The target was a DUF4258 domain-containing protein from Methanolobus.

Target sequence: MGKSDLKHIQDMIIQDKFIVSDHARTRMFQRNVTTDELIKAVNNSSIIEEYPDDRPCPSVLLLGFVNNEAFHVVVADCTDHARIITVYYPAKDKWIENKIRVDDK

Starting nanobody, numbered sequentially along the chain like the target: EVKLVESGGGLVQPGGSLRLSCAASGSISHFRDLGWYRQTPGKQRDLVADIIHRDNPDYGDSVKGRFTISRDNTKNTVYLQMNSLKPEDTAVYYCYGMRRNDDEYWGQGTQVTVSS

This is the structural model for those sequences.
Amino acid sequence: MGKSDLKHIQDMIIQDKFIVSDHARTRMFQRNVTTDELIKAVNNSSIIEEYPDDRPCPSVLLLGFVNNEAFHVVVADCTDHARIITVYYPAKDKWIENKIRVDDK
Amino acid sequence: EVKLVESGGGLVQPGGSLRLSCAASGSISHFRDLGWYRQTPGKQRDLVADIIHRDNPDYGDSVKGRFTISRDNTKNTVYLQMNSLKPEDTAVYYCYGMRRNDDEYWGQGTQVTVSS
């Protein structure tokens, strides 16, 4: 168990060393988000939450942007590849500035 | 080891309402995503609504304003309240959950039919 490294995740994404879960793929299709837009969002993102105990691989929540809208990507760091677990647009009533959970209190 | 079981489907007239339930055999507080897909014969599954990353609700465009997803962690149950139902909402509705970053669970499906 260790902290994920954003640079490493971004490098894997750029090198096409990633897979997209069926759930994330379905959401991207229904929201007209292309794979190129996903890659750009990850490359210009920041880690806003970390899940080091996730299995089989630790994961992080990234804040990026698609067409200038805040976009959240959950990505697992499996060392030799990344896995895009889920993607979504953060709801305004659930996130402060698209990065801090309202219900975490 | 976790099972998802849907209930509440049936036949309803256009403009009517149904409430679907998805009961889990274990705690849903550990599920990253929980929600509902639907499928009509010959088409790919549509993501109807889910509660993403424990508390972020999201809806397909065709159901926004008509459907509401919610959950009750004490009953390990996810609900889909479906109002103002239309014939195009006719489908098999599947409960869906993701607990691990590659560990997906599906229910058996419940039929919803919207017809005169």

Every structure and outcome described here came from computational prediction, and none was measured in the laboratory.

The first variant combined Arg32Tyr, His53Tyr, Met98Ile and Glu104Leu. On the target, Arg32 had formed a salt bridge with Asp54, His53 had hydrogen-bonded to Tyr51 and Arg101, Met98 had rested against His23 and Ile85, and Glu104 had grazed His23. Assessed against the target, the variant showed a predicted loss in affinity, and the starting design remained the running best. No reliable binding arrangement emerged. Losing the salt bridge may have contributed, but the four mutations could not be separated.

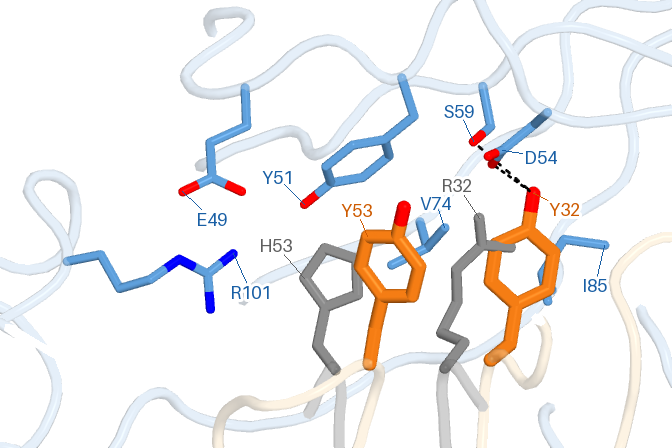
Arg32Tyr and His53Tyr near target Tyr51, Asp54 and Arg101, with old side chains in gray, new ones in orange and target residues in blue. The close-ups each come from a single predicted structure, whose polar contacts are dashed; a bond that most other predictions lack is treated as absent in the text.

Asn56Trp and Asp58Gln altered CDR2, where Asn56 had hydrogen-bonded to target Trp95 and the Ala91 backbone, and Asp58 had paired with target Arg27 and Arg31. Applied to the running best, they were predicted to disfavor binding strongly. The binder could not be placed with confidence, possibly because tryptophan crowded a small polar site or because neutral glutamine could not form salt bridges.

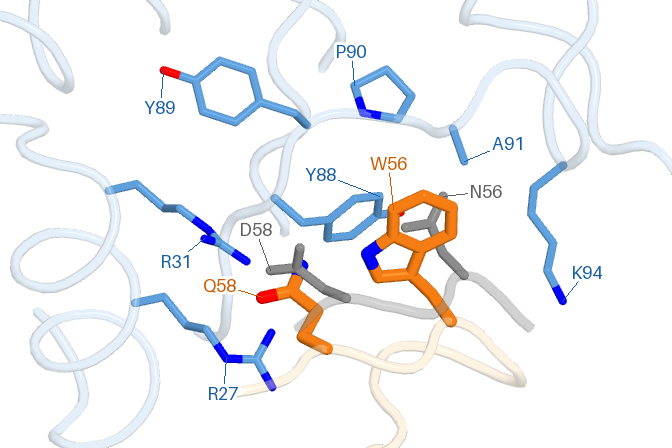
Asn56Trp and Asp58Gln among target Arg27, Arg31, Tyr88 and Ala91.

Arg54Gly removed a CDR2 side chain that had no persistent contact with the target. With this swap the nanobody ended up a stronger binder in the prediction and became the running best. Glycine made no steady contact either, and binder Asp55 lost its salt bridge to target Arg101. The contacts did not explain the gain, although greater loop freedom or one less positive charge near a basic surface might have helped.

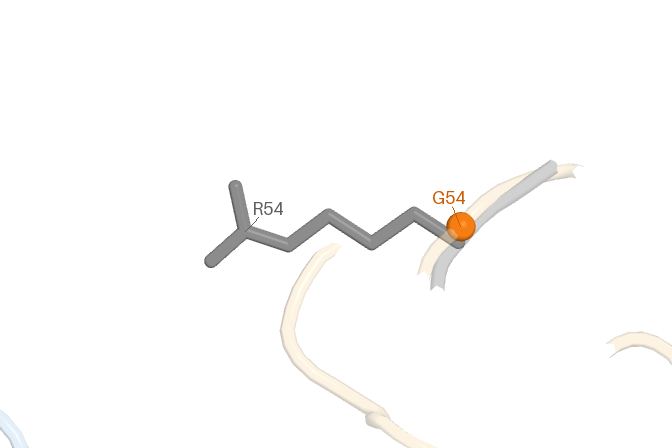
Arg54Gly, with no target residue near enough to be drawn.

Asp55Asn and Asp102Gly removed two acidic side chains. Asp55 had by then lain close to the like-charged target Asp104, and Asp102 had leaned on target Pro56. The variant behaved as an improved binder in the model, and both mutations were kept. Asn55 hydrogen-bonded to target Arg101, whereas Gly102 made no lasting contact and binder Asn101 lost several of its own. Exchanging repulsion for a hydrogen bond was a plausible, though untested, source of the gain.

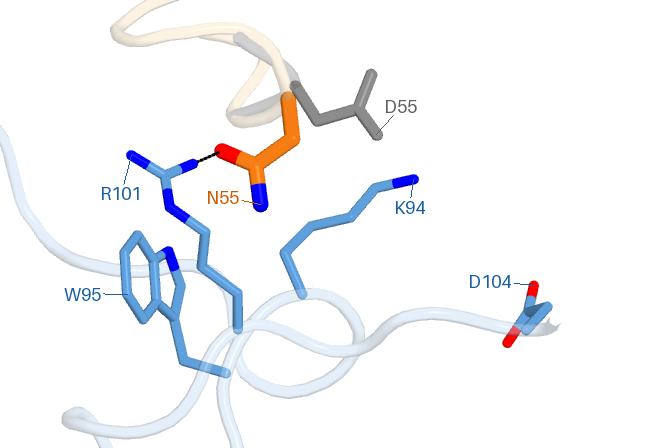
Asp55Asn beside target Lys94, Trp95, Arg101 and Asp104.

Asn55Ser and Asn56Pro replaced neighboring amides, the first bonded to target Arg101 and the second to target Ala91 and Trp95. Against the target, the variant showed a large predicted loss in affinity and was discarded. No dependable complex was obtained. Proline cannot donate hydrogen bonds and restricts the backbone, while serine has a shorter reach, so either could have disrupted the loop.

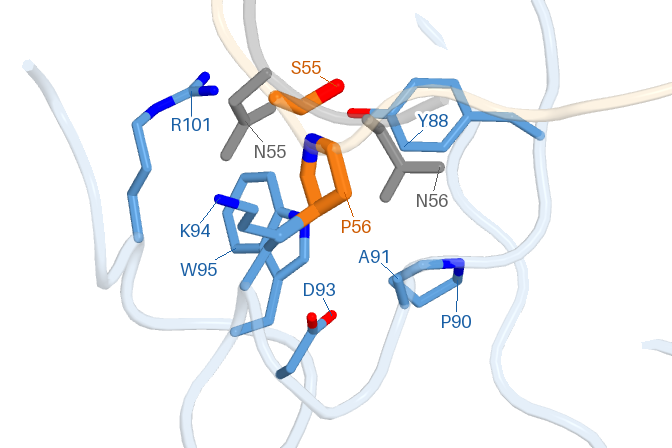
Asn55Ser and Asn56Pro near target Ala91, Trp95 and Arg101.

Ile52Val shortened a side chain that had lain against target Arg27 and Tyr88. Applied to the running best, it was predicted to be roughly binding-neutral and was not adopted. Valine retained the Tyr88 contact, and binder Asp33 gained a salt bridge to Arg27. The site appeared to accept either branched hydrophobic residue.

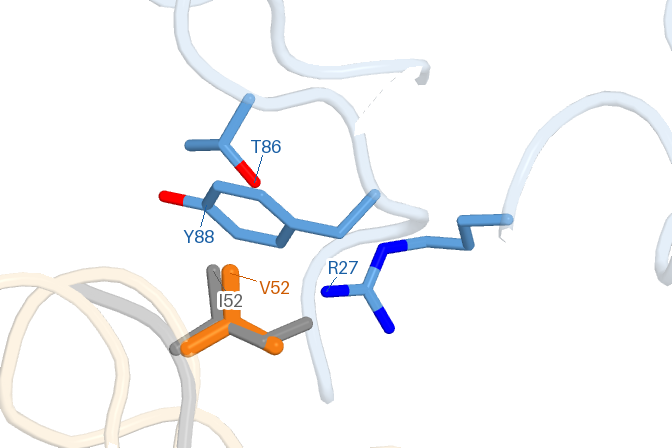
Ile52Val with target Arg27, Thr86 and Tyr88.

Asn56Met was paired with Asn101Gln. Asn56 had hydrogen-bonded to target Ala91 and Trp95, and Asn101, in CDR3, had touched target Arg55. With both swapped in, the design was expected to bind more strongly and became the running best. Met56 gave up those hydrogen bonds but spread across target Tyr88, Pro90, Ala91 and Lys94, while Gln101 only brushed target Arg55 and Pro56. Binder His53 moved its hydrogen bond from target Tyr51 to Tyr88. Nonpolar packing may have compensated for the lost bonds, but neither mutation could be credited alone.

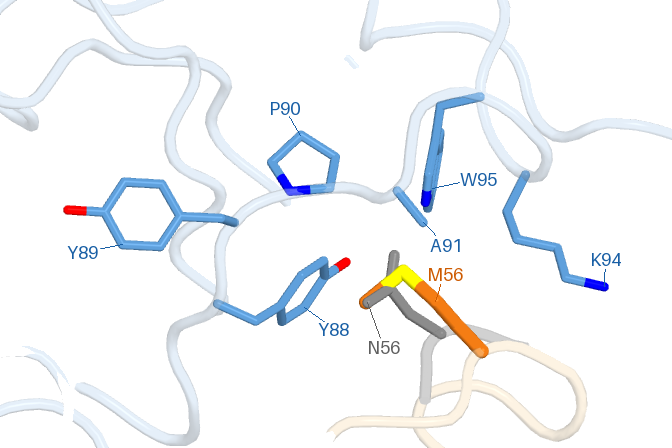
Asn56Met against target Tyr88, Pro90, Ala91, Lys94 and Trp95.

His53Asn replaced a ring that had hydrogen-bonded to target Tyr88 and pressed against both Tyr88 and Arg101. The variant behaved as a compromised binder in the prediction and was set aside. Asn53 bonded to target Tyr51 and Tyr88 but no longer packed against Arg101, and binder Asn55 lost a backbone bond to target Lys94. In this version of the loop, the new hydrogen bonds apparently did not repay those losses.

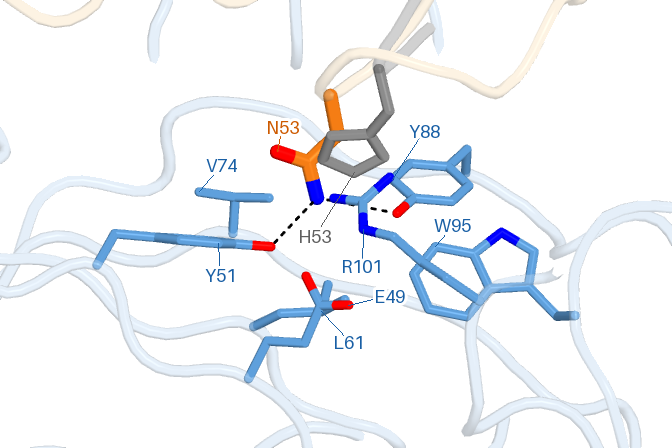
His53Asn among target Tyr51, Tyr88 and Arg101.

Met56Asn and Met98Leu removed two methionines, one covering target Tyr88, Pro90, Ala91 and Lys94 and the other touching target His23 and Ile85. The computed result was a loss in affinity, and the running best stood. Asn56 hydrogen-bonded to target Trp95 and the backbone of Tyr89 and Ala91, but Leu98 scarcely reached Ile85, and binder His53 lost its bond to Tyr88. Thinner packing or the shift in CDR2 could have been responsible.

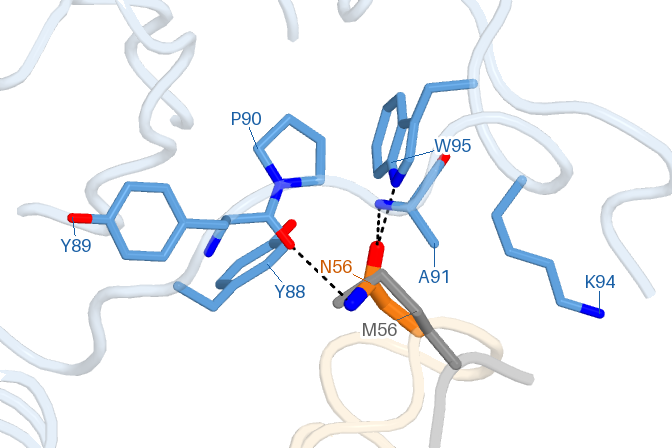
Met56Asn near target Tyr88, Tyr89, Ala91 and Trp95.

Met56Asn was next combined with Ile52Val, changing two residues that both rested on target Tyr88. Applied to the running best, the pair was about binding-neutral in the model and was not retained. Val52 touched target Arg27, Thr86 and Tyr88, and Asn56 again formed its hydrogen bonds. Since Ile52Val had been neutral earlier, polar bonding and methionine packing seemed to be comparable options at position 56.

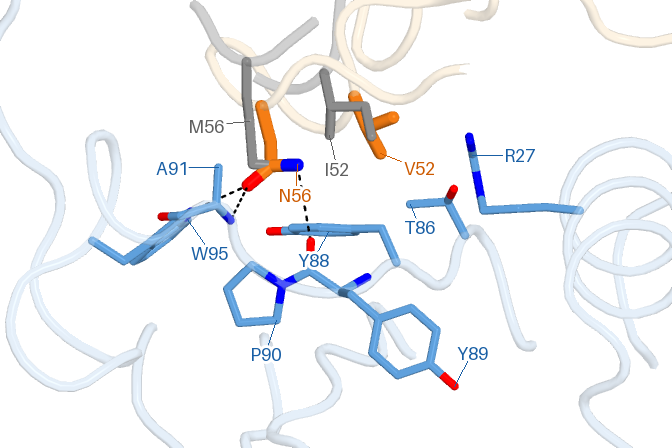
Ile52Val and Met56Asn with target Arg27, Thr86, Tyr88 and Trp95.

Asp50His and His53Phe changed two polar contacts. Asp50 had hydrogen-bonded to target His23 and formed a salt bridge with Arg27, while His53 had bonded to target Tyr88. These swaps left a much weaker predicted binder, which was rejected. Its position on the target was uncertain, perhaps because histidine lacked the negative charge suited to Arg27 and the phenylalanine ring could not hydrogen-bond.

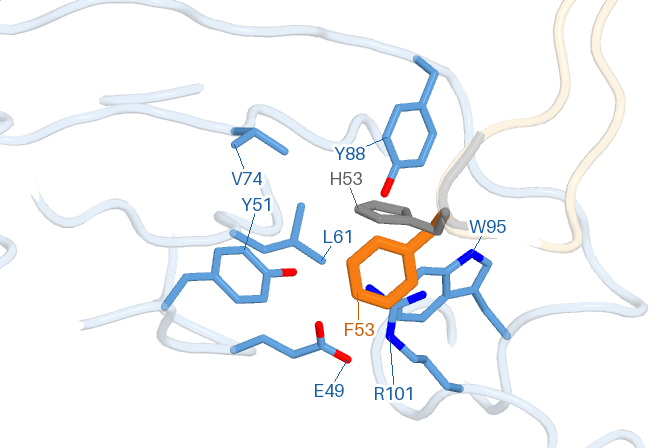
His53Phe, laid onto the earlier design's pose, near target Tyr51, Tyr88 and Arg101.

Asp50Trp and Tyr59Phe replaced the same aspartate, the partner of target His23 and Arg27, and a tyrosine whose backbone had bonded to target Arg31. The variant behaved as a severely compromised binder in the prediction and was dropped. Again no credible complex was found. Phenylalanine could in principle preserve a backbone bond, so a bulky, uncharged residue at position 50 was the likelier cause.

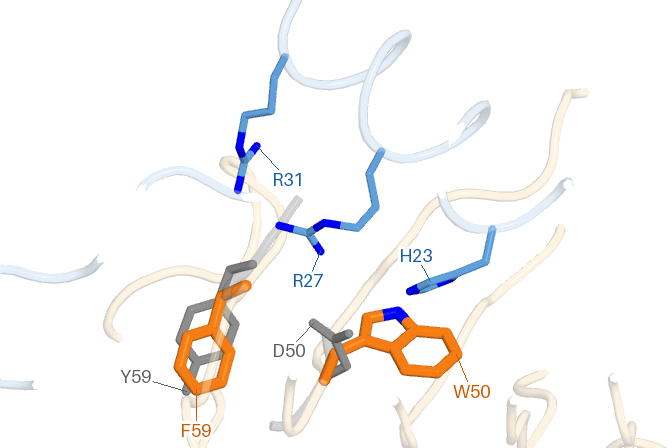
Asp50Trp and Tyr59Phe near target His23, Arg27 and Arg31.

Ile52Val, His53Asn, Met56Asn and Met98Leu were then made together. The three original CDR2 residues had all contacted target Tyr88, and Met98 had touched target His23 and Ile85. The variant showed a predicted gain in affinity, and all four mutations entered the running best. Val52 sat against target Thr86 and Tyr88, Asn53 bonded to Tyr51 and Tyr88, Asn56 recovered its hydrogen bonds, and Leu98 made only light contact. Binder Asn55 also engaged target Trp95 and Arg101. Because these mutations had been neutral or unfavorable in smaller sets, the gain probably depended on the CDR2 residues settling into a polar network together.

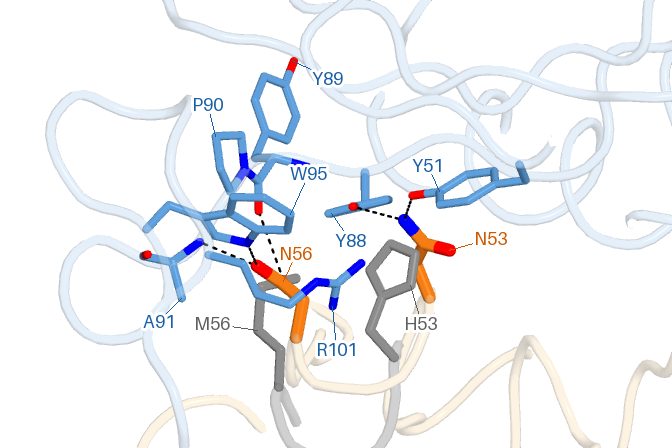
His53Asn and Met56Asn among target Tyr51, Tyr88, Ala91, Trp95 and Arg101.

Arg99Lys changed a CDR3 residue without a stable target contact. Applied to the running best, it was predicted to be essentially binding-neutral and was not kept. Lysine likewise stayed clear of the target and preserved the charge, which probably explained the indifference.

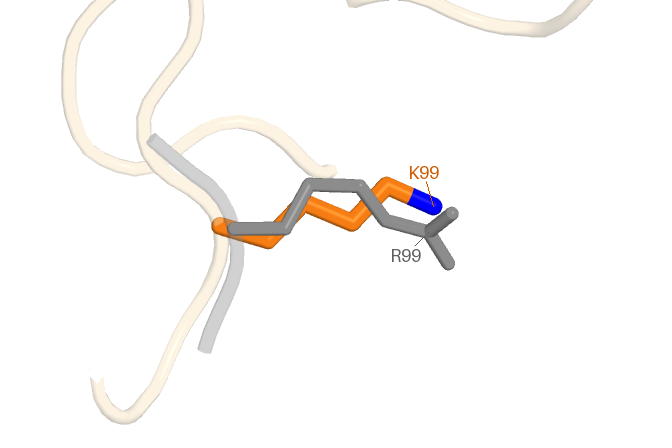
Arg99Lys, with no target residue within drawing range.

Arg32Lys, Tyr96Phe, Leu98Thr and Arg100Lys formed the next variant. On the target, Arg32 had paired with Asp54 and touched Val74, Tyr96 had rested on His23, and Leu98 and Arg100 had made glancing contacts around Ile85. With these swaps the design ended up a weaker predicted binder and was not pursued. Lys32 kept the salt bridge but lost Val74, Phe96 stayed on His23, Thr98 skimmed His23, and Lys100 lay against Asp54. Binder Asp33 lost its hydrogen bond to His23. Several small losses may have accumulated even though the charges were conserved.

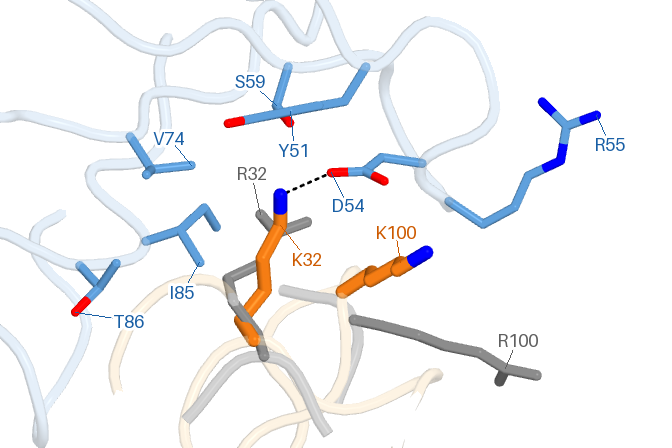
Arg32Lys and Arg100Lys near target Asp54, Arg55, Val74 and Ile85.

Asn53Met, Asn55Gly, Asp58Asn and Glu104Leu removed four polar side chains. On the target, Asn53 had bonded to Tyr51 and Tyr88, Asn55 to Arg101, and Asp58 to Arg27 and Arg31, while Glu104 had lain near the like-charged Asp22. The variant behaved as a greatly compromised binder in the model and was abandoned. Met53 made only a backbone bond to Tyr88, Gly55 hardly touched the target, and Asn58 bonded to target Gln30 without either salt bridge. Binder Tyr37 also lost hold of target His23. Any relief of repulsion from Leu104 was apparently outweighed.

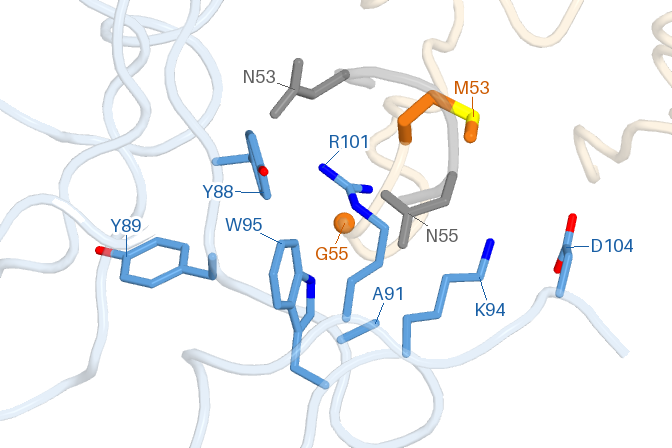
Asn53Met and Asn55Gly near target Tyr88, Trp95 and Arg101.

Arg99Lys and Asp103Asn altered two CDR3 residues that had no regular contact with the target. The variant showed no appreciable change in predicted affinity, and the running best was retained. Neither new residue engaged the target, and small contact shifts at binder Arg32 and Gln101 seemingly balanced out.

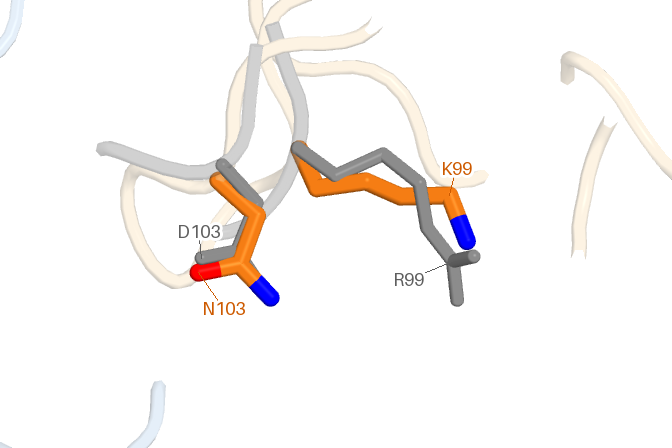
Arg99Lys and Asp103Asn, with no target residue close enough to show.

Arg32Leu, Asn55Val, Pro57Leu and Gln101Asn spanned all three binding loops. On the target, Arg32 had paired with Asp54, Asn55 had bonded to Arg101, and Pro57 had touched Lys94. Gln101 was by then nestled among target residues 54 to 57, Ala76 and Ile85, with hydrogen bonds to Asp54, Cys57 and Arg83. Applied to the running best, the mutations were predicted to disfavor binding strongly and were rejected. Leu32 shifted to target Ile85 and Thr86, Val55 and Leu57 made only packing contacts, and Asn101 held just a backbone bond to target Arg55. Hydrophobic contact seemed a poor substitute for the polar bonds, and asparagine may have been too short to fill the glutamine's site.

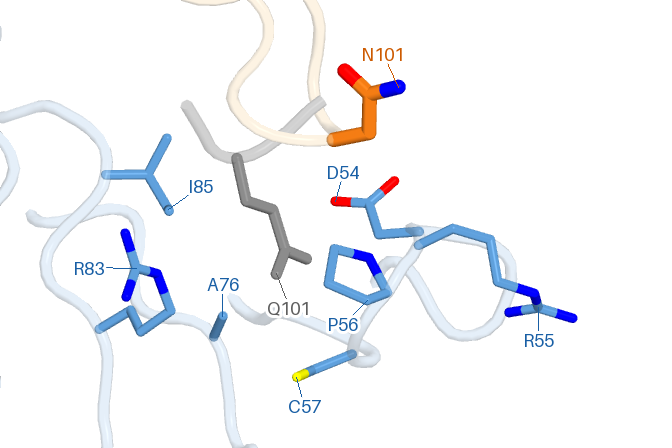
Gln101Asn among target Asp54, Arg55, Pro56, Cys57, Arg83 and Ile85.

His30Arg changed a CDR1 residue that had no sustained target contact. With this swap the nanobody was expected to bind much like the running best, which stayed unchanged. Arginine found no steady partner either, suggesting that the position lay outside the interface.

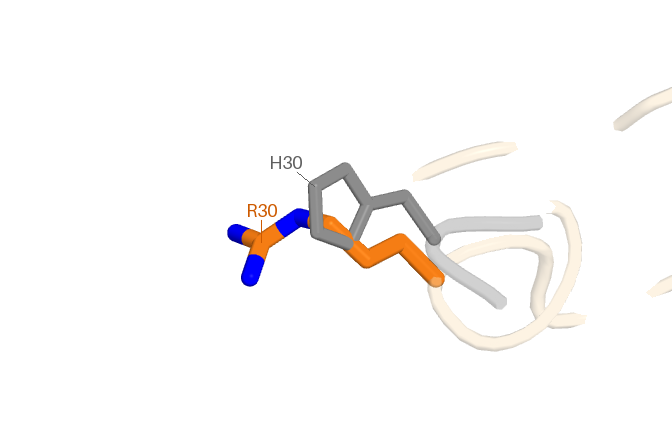
His30Arg, with no target residue nearby to draw.

The best design overall carried Ile52Val, His53Asn, Arg54Gly, Asp55Asn, Met98Leu, Asn101Gln and Asp102Gly, with position 56 restored to asparagine. Its interface was modelled with confidence, and it was predicted to bind far better than the starting design.

Final sequence: EVKLVESGGGLVQPGGSLRLSCAASGSISHFRDLGWYRQTPGKQRDLVADIVNGNNPDYGDSVKGRFTISRDNTKNTVYLQMNSLKPEDTAVYYCYGLRRQGDEYWGQGTQVTVSS

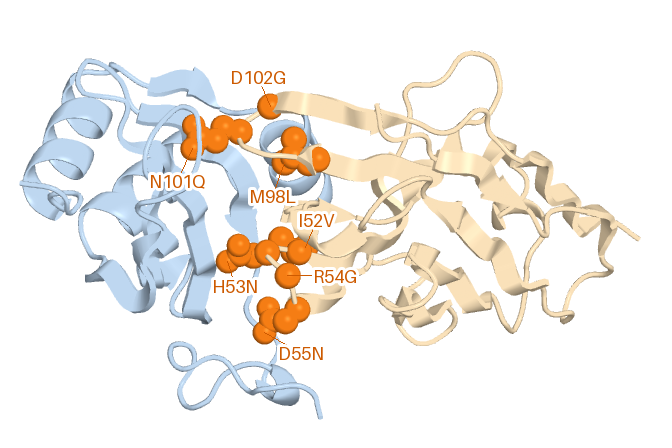
The final complex, with the target in pale blue, the binder in pale orange and side chains that differ from the start as orange spheres.

Taken together, the predictions favored a binder that matched the target's charged and hydrogen-bonding groups closely. Target His23, Arg27 and Arg31 were met by acidic residues at binder positions 33, 50 and 58, supported by Tyr37, Leu47 and Tyr96. The surface spanning target Tyr51, Tyr88, Trp95 and Arg101 suited a branched hydrophobic residue at binder position 52 and asparagines at 53, 55 and 56, alongside glycine at 54. Asn53 was favored only with accompanying changes, and methionine was a workable alternative at 56 in an earlier background. Around target Asp54, the preferred arrangement had arginine at binder position 32 and glutamine at 101, whereas positions 30, 99 and 103 tolerated the substitutions tried.

The predictions argued against losing the acids at binder positions 50 and 58, replacing Arg32, placing tyrosine, phenylalanine or methionine at 53, or putting tryptophan or proline at 56. These cautions all came from combined mutations, so they identified risky changes without establishing the cost of each.